The site on this viral DUF7352 domain-containing protein posed a mixed chemical problem. Its strands and loops placed greasy side chains beside charged ones, so a binder had to cover hydrophobic surface without stranding polar groups away from water. The binder was a nanobody, numbered sequentially along its chain, as was the target. All structures and binding effects here were computed and would need experiments to confirm them.

Target sequence: MKTIHRFPLRFIGDTELDLPKSAQVLSLTLHPNGQSMLYCVVDEGDTNKRKVTVRGIMTGEGFELEELGRVPFFLGTLNSLDGFVSHFFITEDTKFHIKRIDHV

Starting nanobody: QVQLQESGGGLVQPGGSLRLSCAASGSISSDQAMGWYRQVPGKERELVATILLDKYTKFADSARGRFTISRGNAKNTVYLQMNNLKPEDTAVYYCWSIDYSEFAEGTWGQGTQVTVSS

Backbone model:
Amino acid sequence: MKTIHRFPLRFIGDTELDLPKSAQVLSLTLHPNGQSMLYCVVDEGDTNKRKVTVRGIMTGEGFELEELGRVPFFLGTLNSLDGFVSHFFITEDTKFHIKRIDHV
Amino acid sequence: QVQLQESGGGLVQPGGSLRLSCAASGSISSDQAMGWYRQVPGKERELVATILLDKYTKFADSARGRFTISRGNAKNTVYLQMNNLKPEDTAVYYCWSIDYSEFAEGTWGQGTQVTVSS
């Protein structure tokens, strides 16, 4: 049986997550309280975890492409409540299925 | 947990200037965004200005060119310098802050009244 979990992210810099191995990326969104949230579809009761690092990089920040890992995975872009923009990547060689609620 | 205290509001004539201050208490990181929103009764709060990492700033169109935002040397205080004030700048001005390197919610101050009138 599937369920949806959410994982808070730092808007800037790295967030280390313990994701179920079954996790598939669903969406990235801004909570009304200002927090960045990653939503994943997971198998209920999945106790098999892996560490995943998510990096937020602001528009205009310099970075080296190598910092995103061998095969970077782009999650999406969020606008903060006060108008800053961050772009989020998984910095490990990990691939996920993405479901977008706005795809019909 | 951060608490915010505004000061510097008051009554000023059109064309005048005011300087608002917001002091943050508690632990402050360099990734703390601090800024100002304003609210006229019956309207939603609107962004006025914000500063992040001491180098990224945002301004509402209505404030650009007349207002400046800066951080004090201790980094826990933000200032809004408001010049050439107009009657339409009359509002309650709220300090707002969020730490983008943490999972904290944004925090609002109590507000300070700015009145621009003859």
């Amino acid at each position: 049986m599937k369920t949806i979990h959410r994982f808070p992210l730092r808007f800037i810099g790295d967030t280390e997550l313990d994701l179920p191995k079954s996790a598939q990326v669903l969406s990235l969104t801004l909570h009304p309280n200002g927090q960045s949230m990653l939503y994943c579809v997971v198998d209920e009761g999945d106790t098999n975890k892996r560490k995943v690092t998510v990096r937020g990089i602001m528009t205009g920040e310099g970075f080296e492409l190598e910092e995103l890992g061998r095969v970077p995975f782009f999650l999406g872009t969020l606008n903060s409540l006060d108008g800053f923009v961050s772009h989020f990547f998984i910095t490990e060689d990990t691939k996920f299925h993405i479901k977008r609620i706005d795809h019909v | 947990q951060v608490q915010l205290q505004e000061s510097g509001g008051g009554l000023v004539q059109p064309g005048g200037s005011l300087r608002l201050s917001c002091a943050a208490s508690g632990s402050i990181s360099s990734d703390q965004a601090m800024g100002w929103y304003r609210q006229v009764p019956g309207k939603e709060r609107e962004l006025v200005a914000t500063i992040l990492l001491d180098k990224y700033t945002k301004f509402a169109d209505s404030a650009r060119g007349r207002f400046t935002i800066s951080r004090g040397n201790a980094k826990n205080t933000v200032y809004l310098q408001m010049n050439n004030l107009k009657p339409e700048d009359t509002a309650v001005y709220y300090c707002w802050s969020i730490d983008y390197s943490e999972f904290a919610e944004g925090t609002w101050g109590q507000g300070t009244q700015v009145t621009v009138s003859s």

Each round mutated the reference, meaning the best nanobody up to that point.

## Round 1: position 100

Mutating tyrosine 100 to tryptophan yielded a looser predicted binder than the reference. Tyr100, in CDR3, had lain against the target's Phe11, Ile12 and Phe84, hydrogen-bonding to Ser80, Asp82 and the backbone of Phe11 and Ile12. The variant could not be placed reliably. Tryptophan, larger and without a hydroxyl, probably suited this partly polar niche poorly.

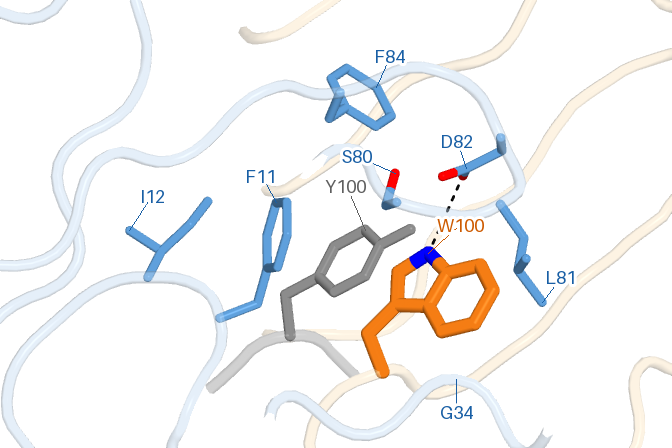
Tyrosine 100 (gray, old) to tryptophan (orange, new), with target residues in blue, including Phe11, Ser80 and Asp82. These views use one predicted model apiece and draw its polar contacts as dashes; the text follows the consensus of the predictions, so the two can differ.

## Round 2: positions 32, 33 and 103

It seemed from the modelling that changing glutamine 32 to threonine, alanine 33 to serine and phenylalanine 103 to proline strengthened binding, and this variant became the reference. In CDR1, Ser33 added a hydrogen bond to the target's Asp82, while position 32 made no lasting contact either way. Pro103 rested on the target's Gln35, giving up phenylalanine's reach to Pro8, Leu9 and Arg10. The binder's Asp31 also gained a salt bridge to Arg10. The new polar contacts may have helped, but no mutation was isolated.

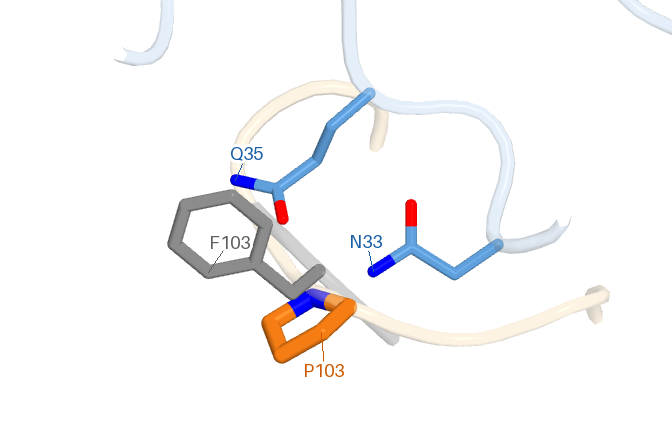
Phenylalanine 103 to proline near target Asn33 and Gln35, with the earlier binder superimposed on the variant's pose.

## Round 3: positions 56, 100 and 101

Tyrosine 56 to valine, tyrosine 100 to leucine and serine 101 to aspartate were together expected to weaken the complex greatly. No dependable pose emerged. In the reference, Tyr56 in CDR2 covered the target's Met58 and Phe84 and hydrogen-bonded to Glu61, Tyr100 bonded to Leu81 and Asp82, and Ser101 only grazed Gln35. Losing both aromatic rings and their hydroxyls was a plausible cause.

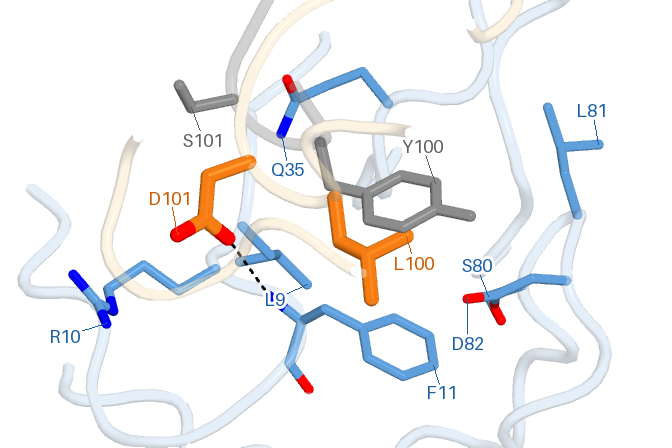
Tyrosine 100 to leucine and serine 101 to aspartate, near target Arg10, Gln35 and Asp82.

## Round 4: positions 31, 100 and 104

Aspartate 31 to asparagine, tyrosine 100 to phenylalanine and alanine 104 to glycine gave a looser predicted binder. Asn31 traded the salt bridge for hydrogen bonds to the backbone of the target's Phe11 and Ile12, and Gly104 gained a backbone bond to the target's Asn33. Phe100 touched Phe11 and Ser80 but lost tyrosine's bonds to Leu81 and Asp82. The missing hydroxyl was a suspect, though the effects could not be separated.

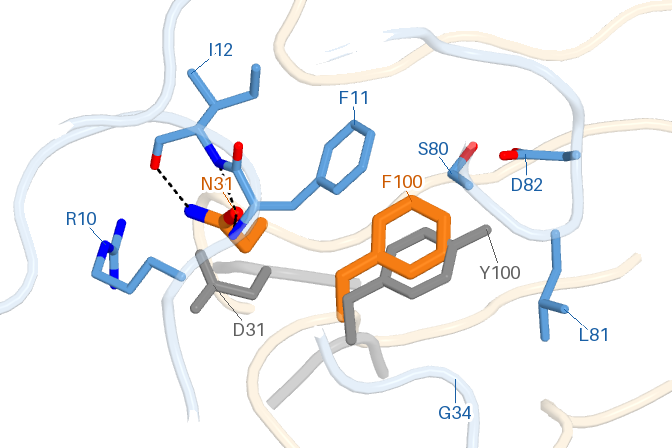
Tyrosine 100 to phenylalanine and aspartate 31 to asparagine, near target Arg10, Phe11 and Asp82.

## Round 5: positions 56 and 100

The variant with tyrosine 56 to valine and tyrosine 100 to leucine appeared, in the model, to bind far less strongly than the reference. It again lacked a trustworthy pose, so round 3's Asp101 was not needed for that loss. These smaller aliphatic residues presumably could not replace the tyrosines' coverage and hydrogen bonds around the target's Phe84 and Asp82, though their individual shares remained unknown.

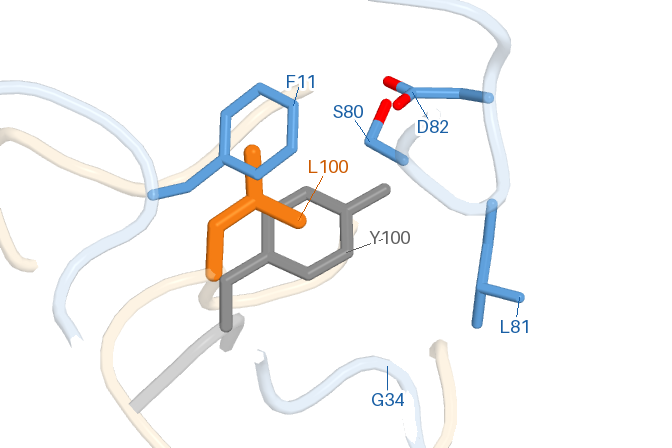
Tyrosine 100 to leucine, near target Phe11, Ser80, Leu81 and Asp82.

## Round 6: position 102

Glutamate 102 to threonine was expected to leave the complex about as stable as before, and the reference was kept. Both side chains merely brushed the target's Gln35, so this CDR3 position apparently contributed little in this pose.

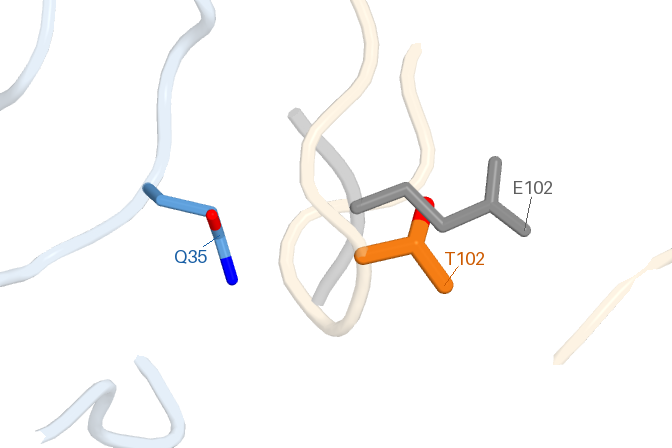
Glutamate 102 to threonine, beside target Gln35.

## Round 7: position 98

Isoleucine 98 to tryptophan produced a much looser predicted binder. Ile98, in CDR3, had made only glancing contact with the target's Asn33, Gly34 and Leu81, and the variant had no reliable pose. Light contact evidently did not guarantee room for a bulky indole ring.

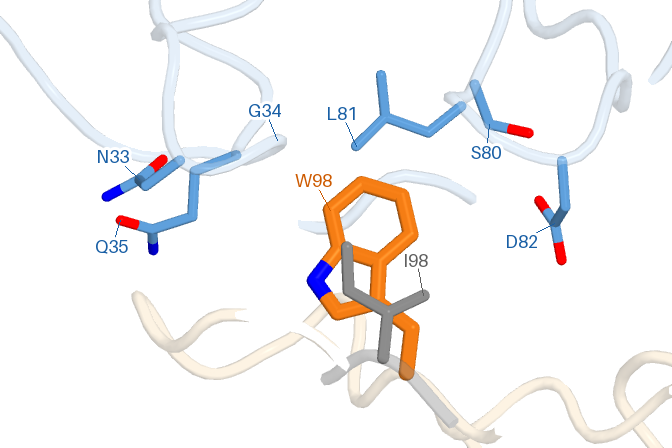
Isoleucine 98 to tryptophan, near target Asn33, Gly34 and Leu81.

## Round 8: positions 30, 50 and 57

With serine 30 to tryptophan, threonine 50 to lysine and threonine 57 to lysine, modelled binding seemed far weaker. The complex could not be positioned with confidence. Ser30 and Thr57 had been marginal contacts, whereas Thr50, in CDR2, had hydrogen-bonded to the target's Asp82 and nestled against Phe84. Despite its complementary charge, lysine may have been too long there, although either other mutation could have contributed.

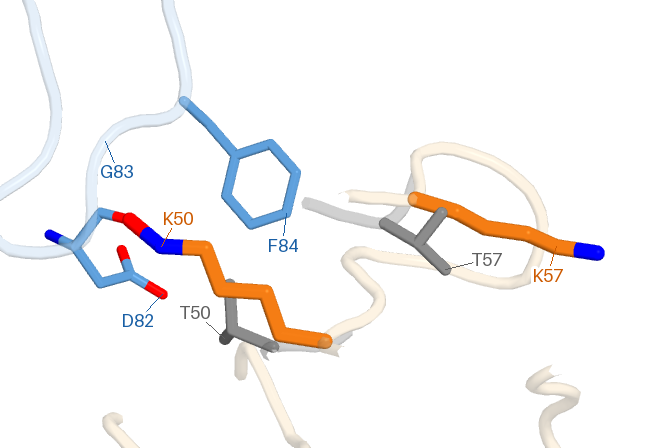
Threonine 50 to lysine and threonine 57 to lysine, near target Asp82, Gly83 and Phe84.

## Round 9: positions 33 and 98

Serine 33 to tyrosine with isoleucine 98 to methionine was expected to weaken the complex sharply. No credible pose was found. Tyrosine's hydroxyl lies much farther out than serine's, so it probably could not reproduce the bond to the target's Asp82. Methionine's effect near Gly34 and Leu81 was not isolated.

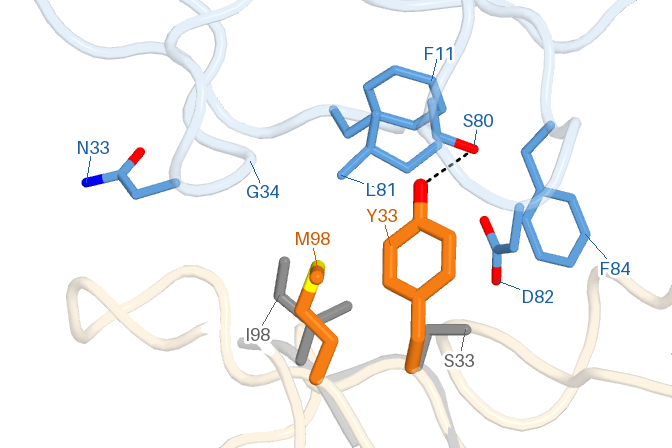
Serine 33 to tyrosine and isoleucine 98 to methionine, near target Gly34, Leu81 and Asp82.

## Round 10: position 31

Aspartate 31 to glutamate yielded a predicted binder equivalent to the reference, which stayed in place. The longer side chain left the salt bridge with the target's Arg10 and leaned on Ile12, while other contacts were both gained and lost. That bridge therefore seemed dispensable at this position.

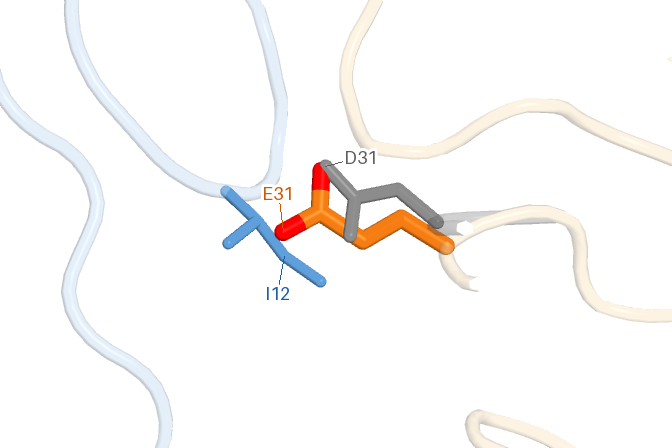
Aspartate 31 to glutamate beside target Ile12, with the earlier binder superimposed on the variant's pose.

## Round 11: positions 52, 53 and 103

The variant carrying leucine 52 to aspartate, leucine 53 to valine and proline 103 to tryptophan appeared to bind far less strongly in the model. Its placement was uncertain. The CDR2 leucines had covered the target's Phe84 and Ile12 respectively, and Pro103 had met Gln35. A charge against Phe84 was a likely penalty, but shortening one side chain and enlarging another could also have mattered.

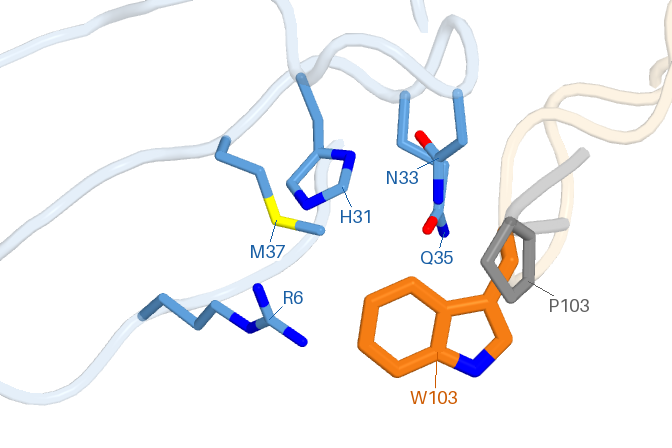
Proline 103 to tryptophan near target His31, Asn33 and Gln35, with the variant superimposed on the earlier design's pose.

## Round 12: position 31

Aspartate 31 to asparagine was expected to strengthen the complex greatly, and became part of the reference. In place of the salt bridge, Asn31 hydrogen-bonded to the backbone of the target's Phe11 and Ile12 and lay against Ile12. The binder's Leu52 also reached Ile12 and Met58. An amide can donate hydrogen bonds as well as accept them, which probably suited this backbone better than either acid. In hindsight, round 4's loss pointed to Phe100, Gly104 or both.

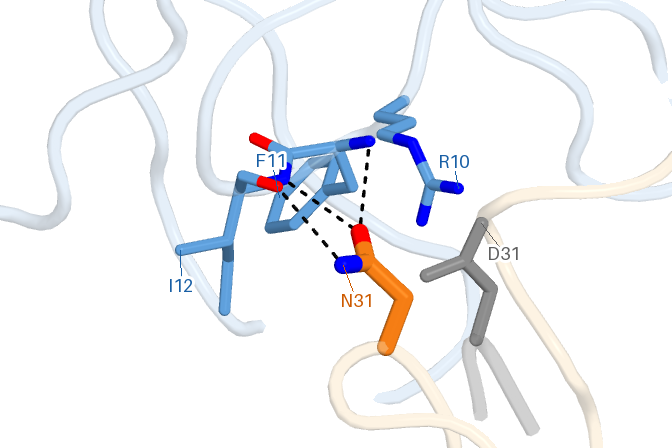
Aspartate 31 to asparagine, near target Arg10, Phe11 and Ile12.

## Round 13: position 31

Asparagine 31 to serine gave a looser predicted binder. Serine held no persistent target contact, and the binder's Leu52 and Leu53 both lost touch with the target's Ile12. It was probably too short to reach the backbone that asparagine had engaged.

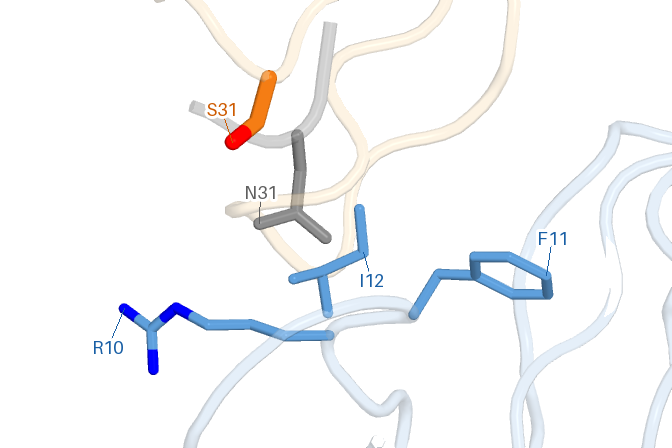
Asparagine 31 to serine, near target Arg10, Phe11 and Ile12.

## Round 14: positions 30 and 52

Modelling suggested that serine 30 to aspartate with leucine 52 to isoleucine bound more strongly, and both mutations were carried forward. Where Ser30 had made no stable contact, Asp30 formed a salt bridge with the target's Arg10, restoring a charge pair while Asn31 kept its place. Ile52 retained contact with the target's Ile12, Met58 and Phe84 but lost Phe11. The bridge was the more obvious explanation, though neither mutation was tested alone.

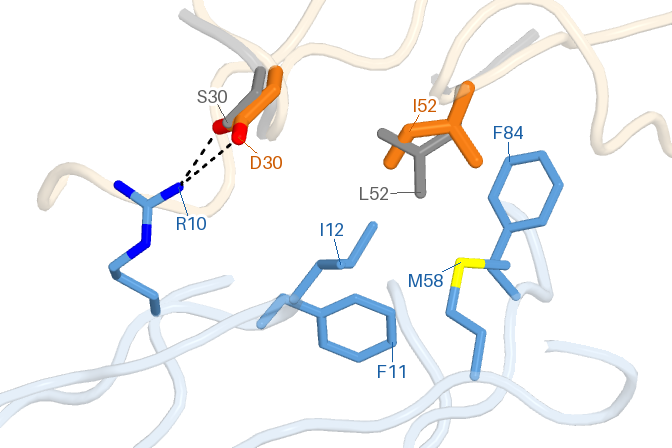
Leucine 52 to isoleucine and serine 30 to aspartate, near target Arg10, Ile12, Met58 and Phe84.

## Round 15: position 102

Glutamate 102 to threonine was expected to strengthen the complex, and entered the reference. Glutamate had only skimmed the target's Gln35, whereas threonine settled against Pro8, Leu9 and Arg10, and the backbones of the binder's Ser101 and Ala104 gained hydrogen bonds to Gln35. The same mutation had been neutral in round 6, so its benefit apparently depended on the intervening changes at positions 30, 31 or 52.

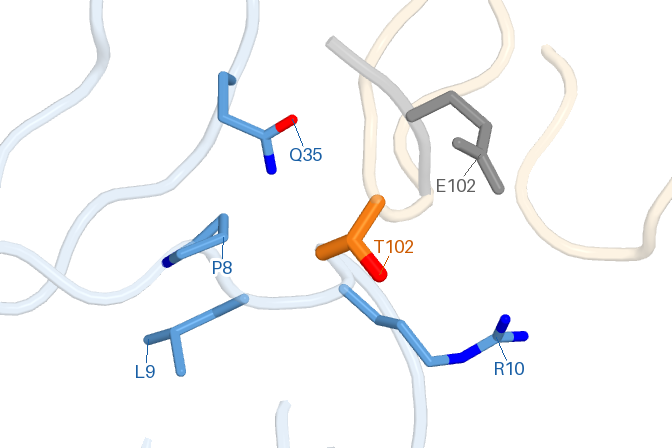
Glutamate 102 to threonine, near target Pro8, Leu9, Arg10 and Gln35.

## Round 16: position 98

Isoleucine 98 to tryptophan yielded a far looser predicted binder. Tryptophan pressed against the target's Leu81, which isoleucine had only grazed, but CDR3 lost the backbone bonds from Tyr100 to the target's Phe11 and from Ser101 to Gln35, along with Thr102's contact with Pro8. As round 7 had suggested, the ring was probably too bulky, and here it seemed to displace the loop.

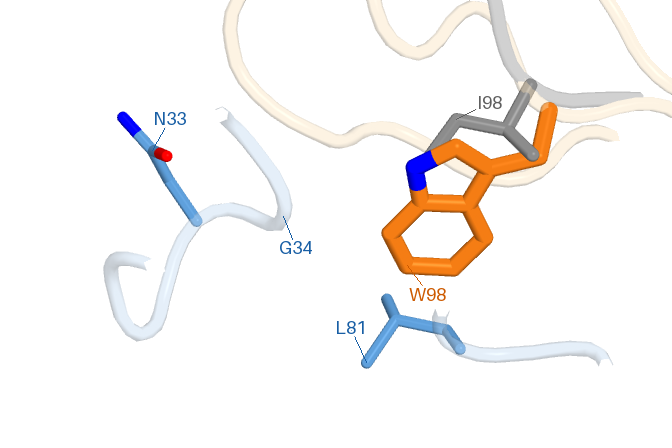
Isoleucine 98 to tryptophan, near target Asn33, Gly34 and Leu81.

## What the predictions favored

The best design overall came from round 15, with a confidently modelled interface and far stronger predicted binding than the starting nanobody.

Final nanobody: QVQLQESGGGLVQPGGSLRLSCAASGSISDNTSMGWYRQVPGKERELVATIILDKYTKFADSARGRFTISRGNAKNTVYLQMNNLKPEDTAVYYCWSIDYSTPAEGTWGQGTQVTVSS

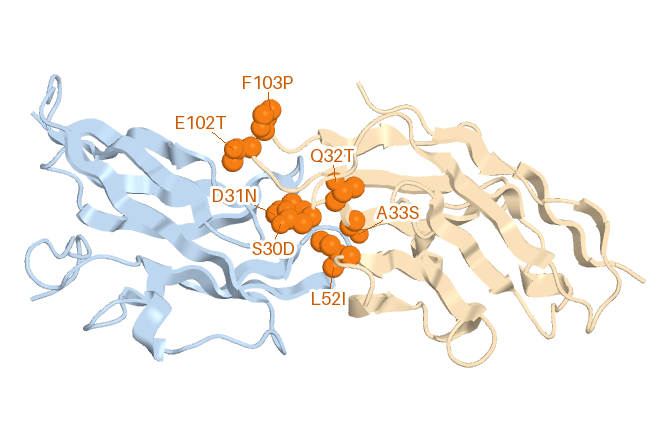
The whole final complex, with the target pale blue, the binder pale orange and side chains differing from the start as orange spheres.

The predictions favored a binder that surrounded the target's Asp82 with hydroxyls, from Ser33, Thr50 and Tyr100, and covered its Ile12, Met58 and Phe84 with hydrophobic side chains, from Ile52, Leu53 and Tyr56. Along the target's Pro8 to Ile12 stretch, they favored an amide at binder position 31 for the backbone, an acid at 30 for Arg10 and, in that setting, a compact threonine at 102. The clearest single-mutation gains were Asn31 and Thr102, while support for Asp30, Ser33 and Ile52 came only from combinations.

The changes to avoid were tryptophan at binder position 98 or 100 and serine at 31. Combinations that otherwise replaced Tyr100, enlarged position 33 or 50, or put a charge at 52 also lowered predicted binding, although no single mutation in them could be blamed.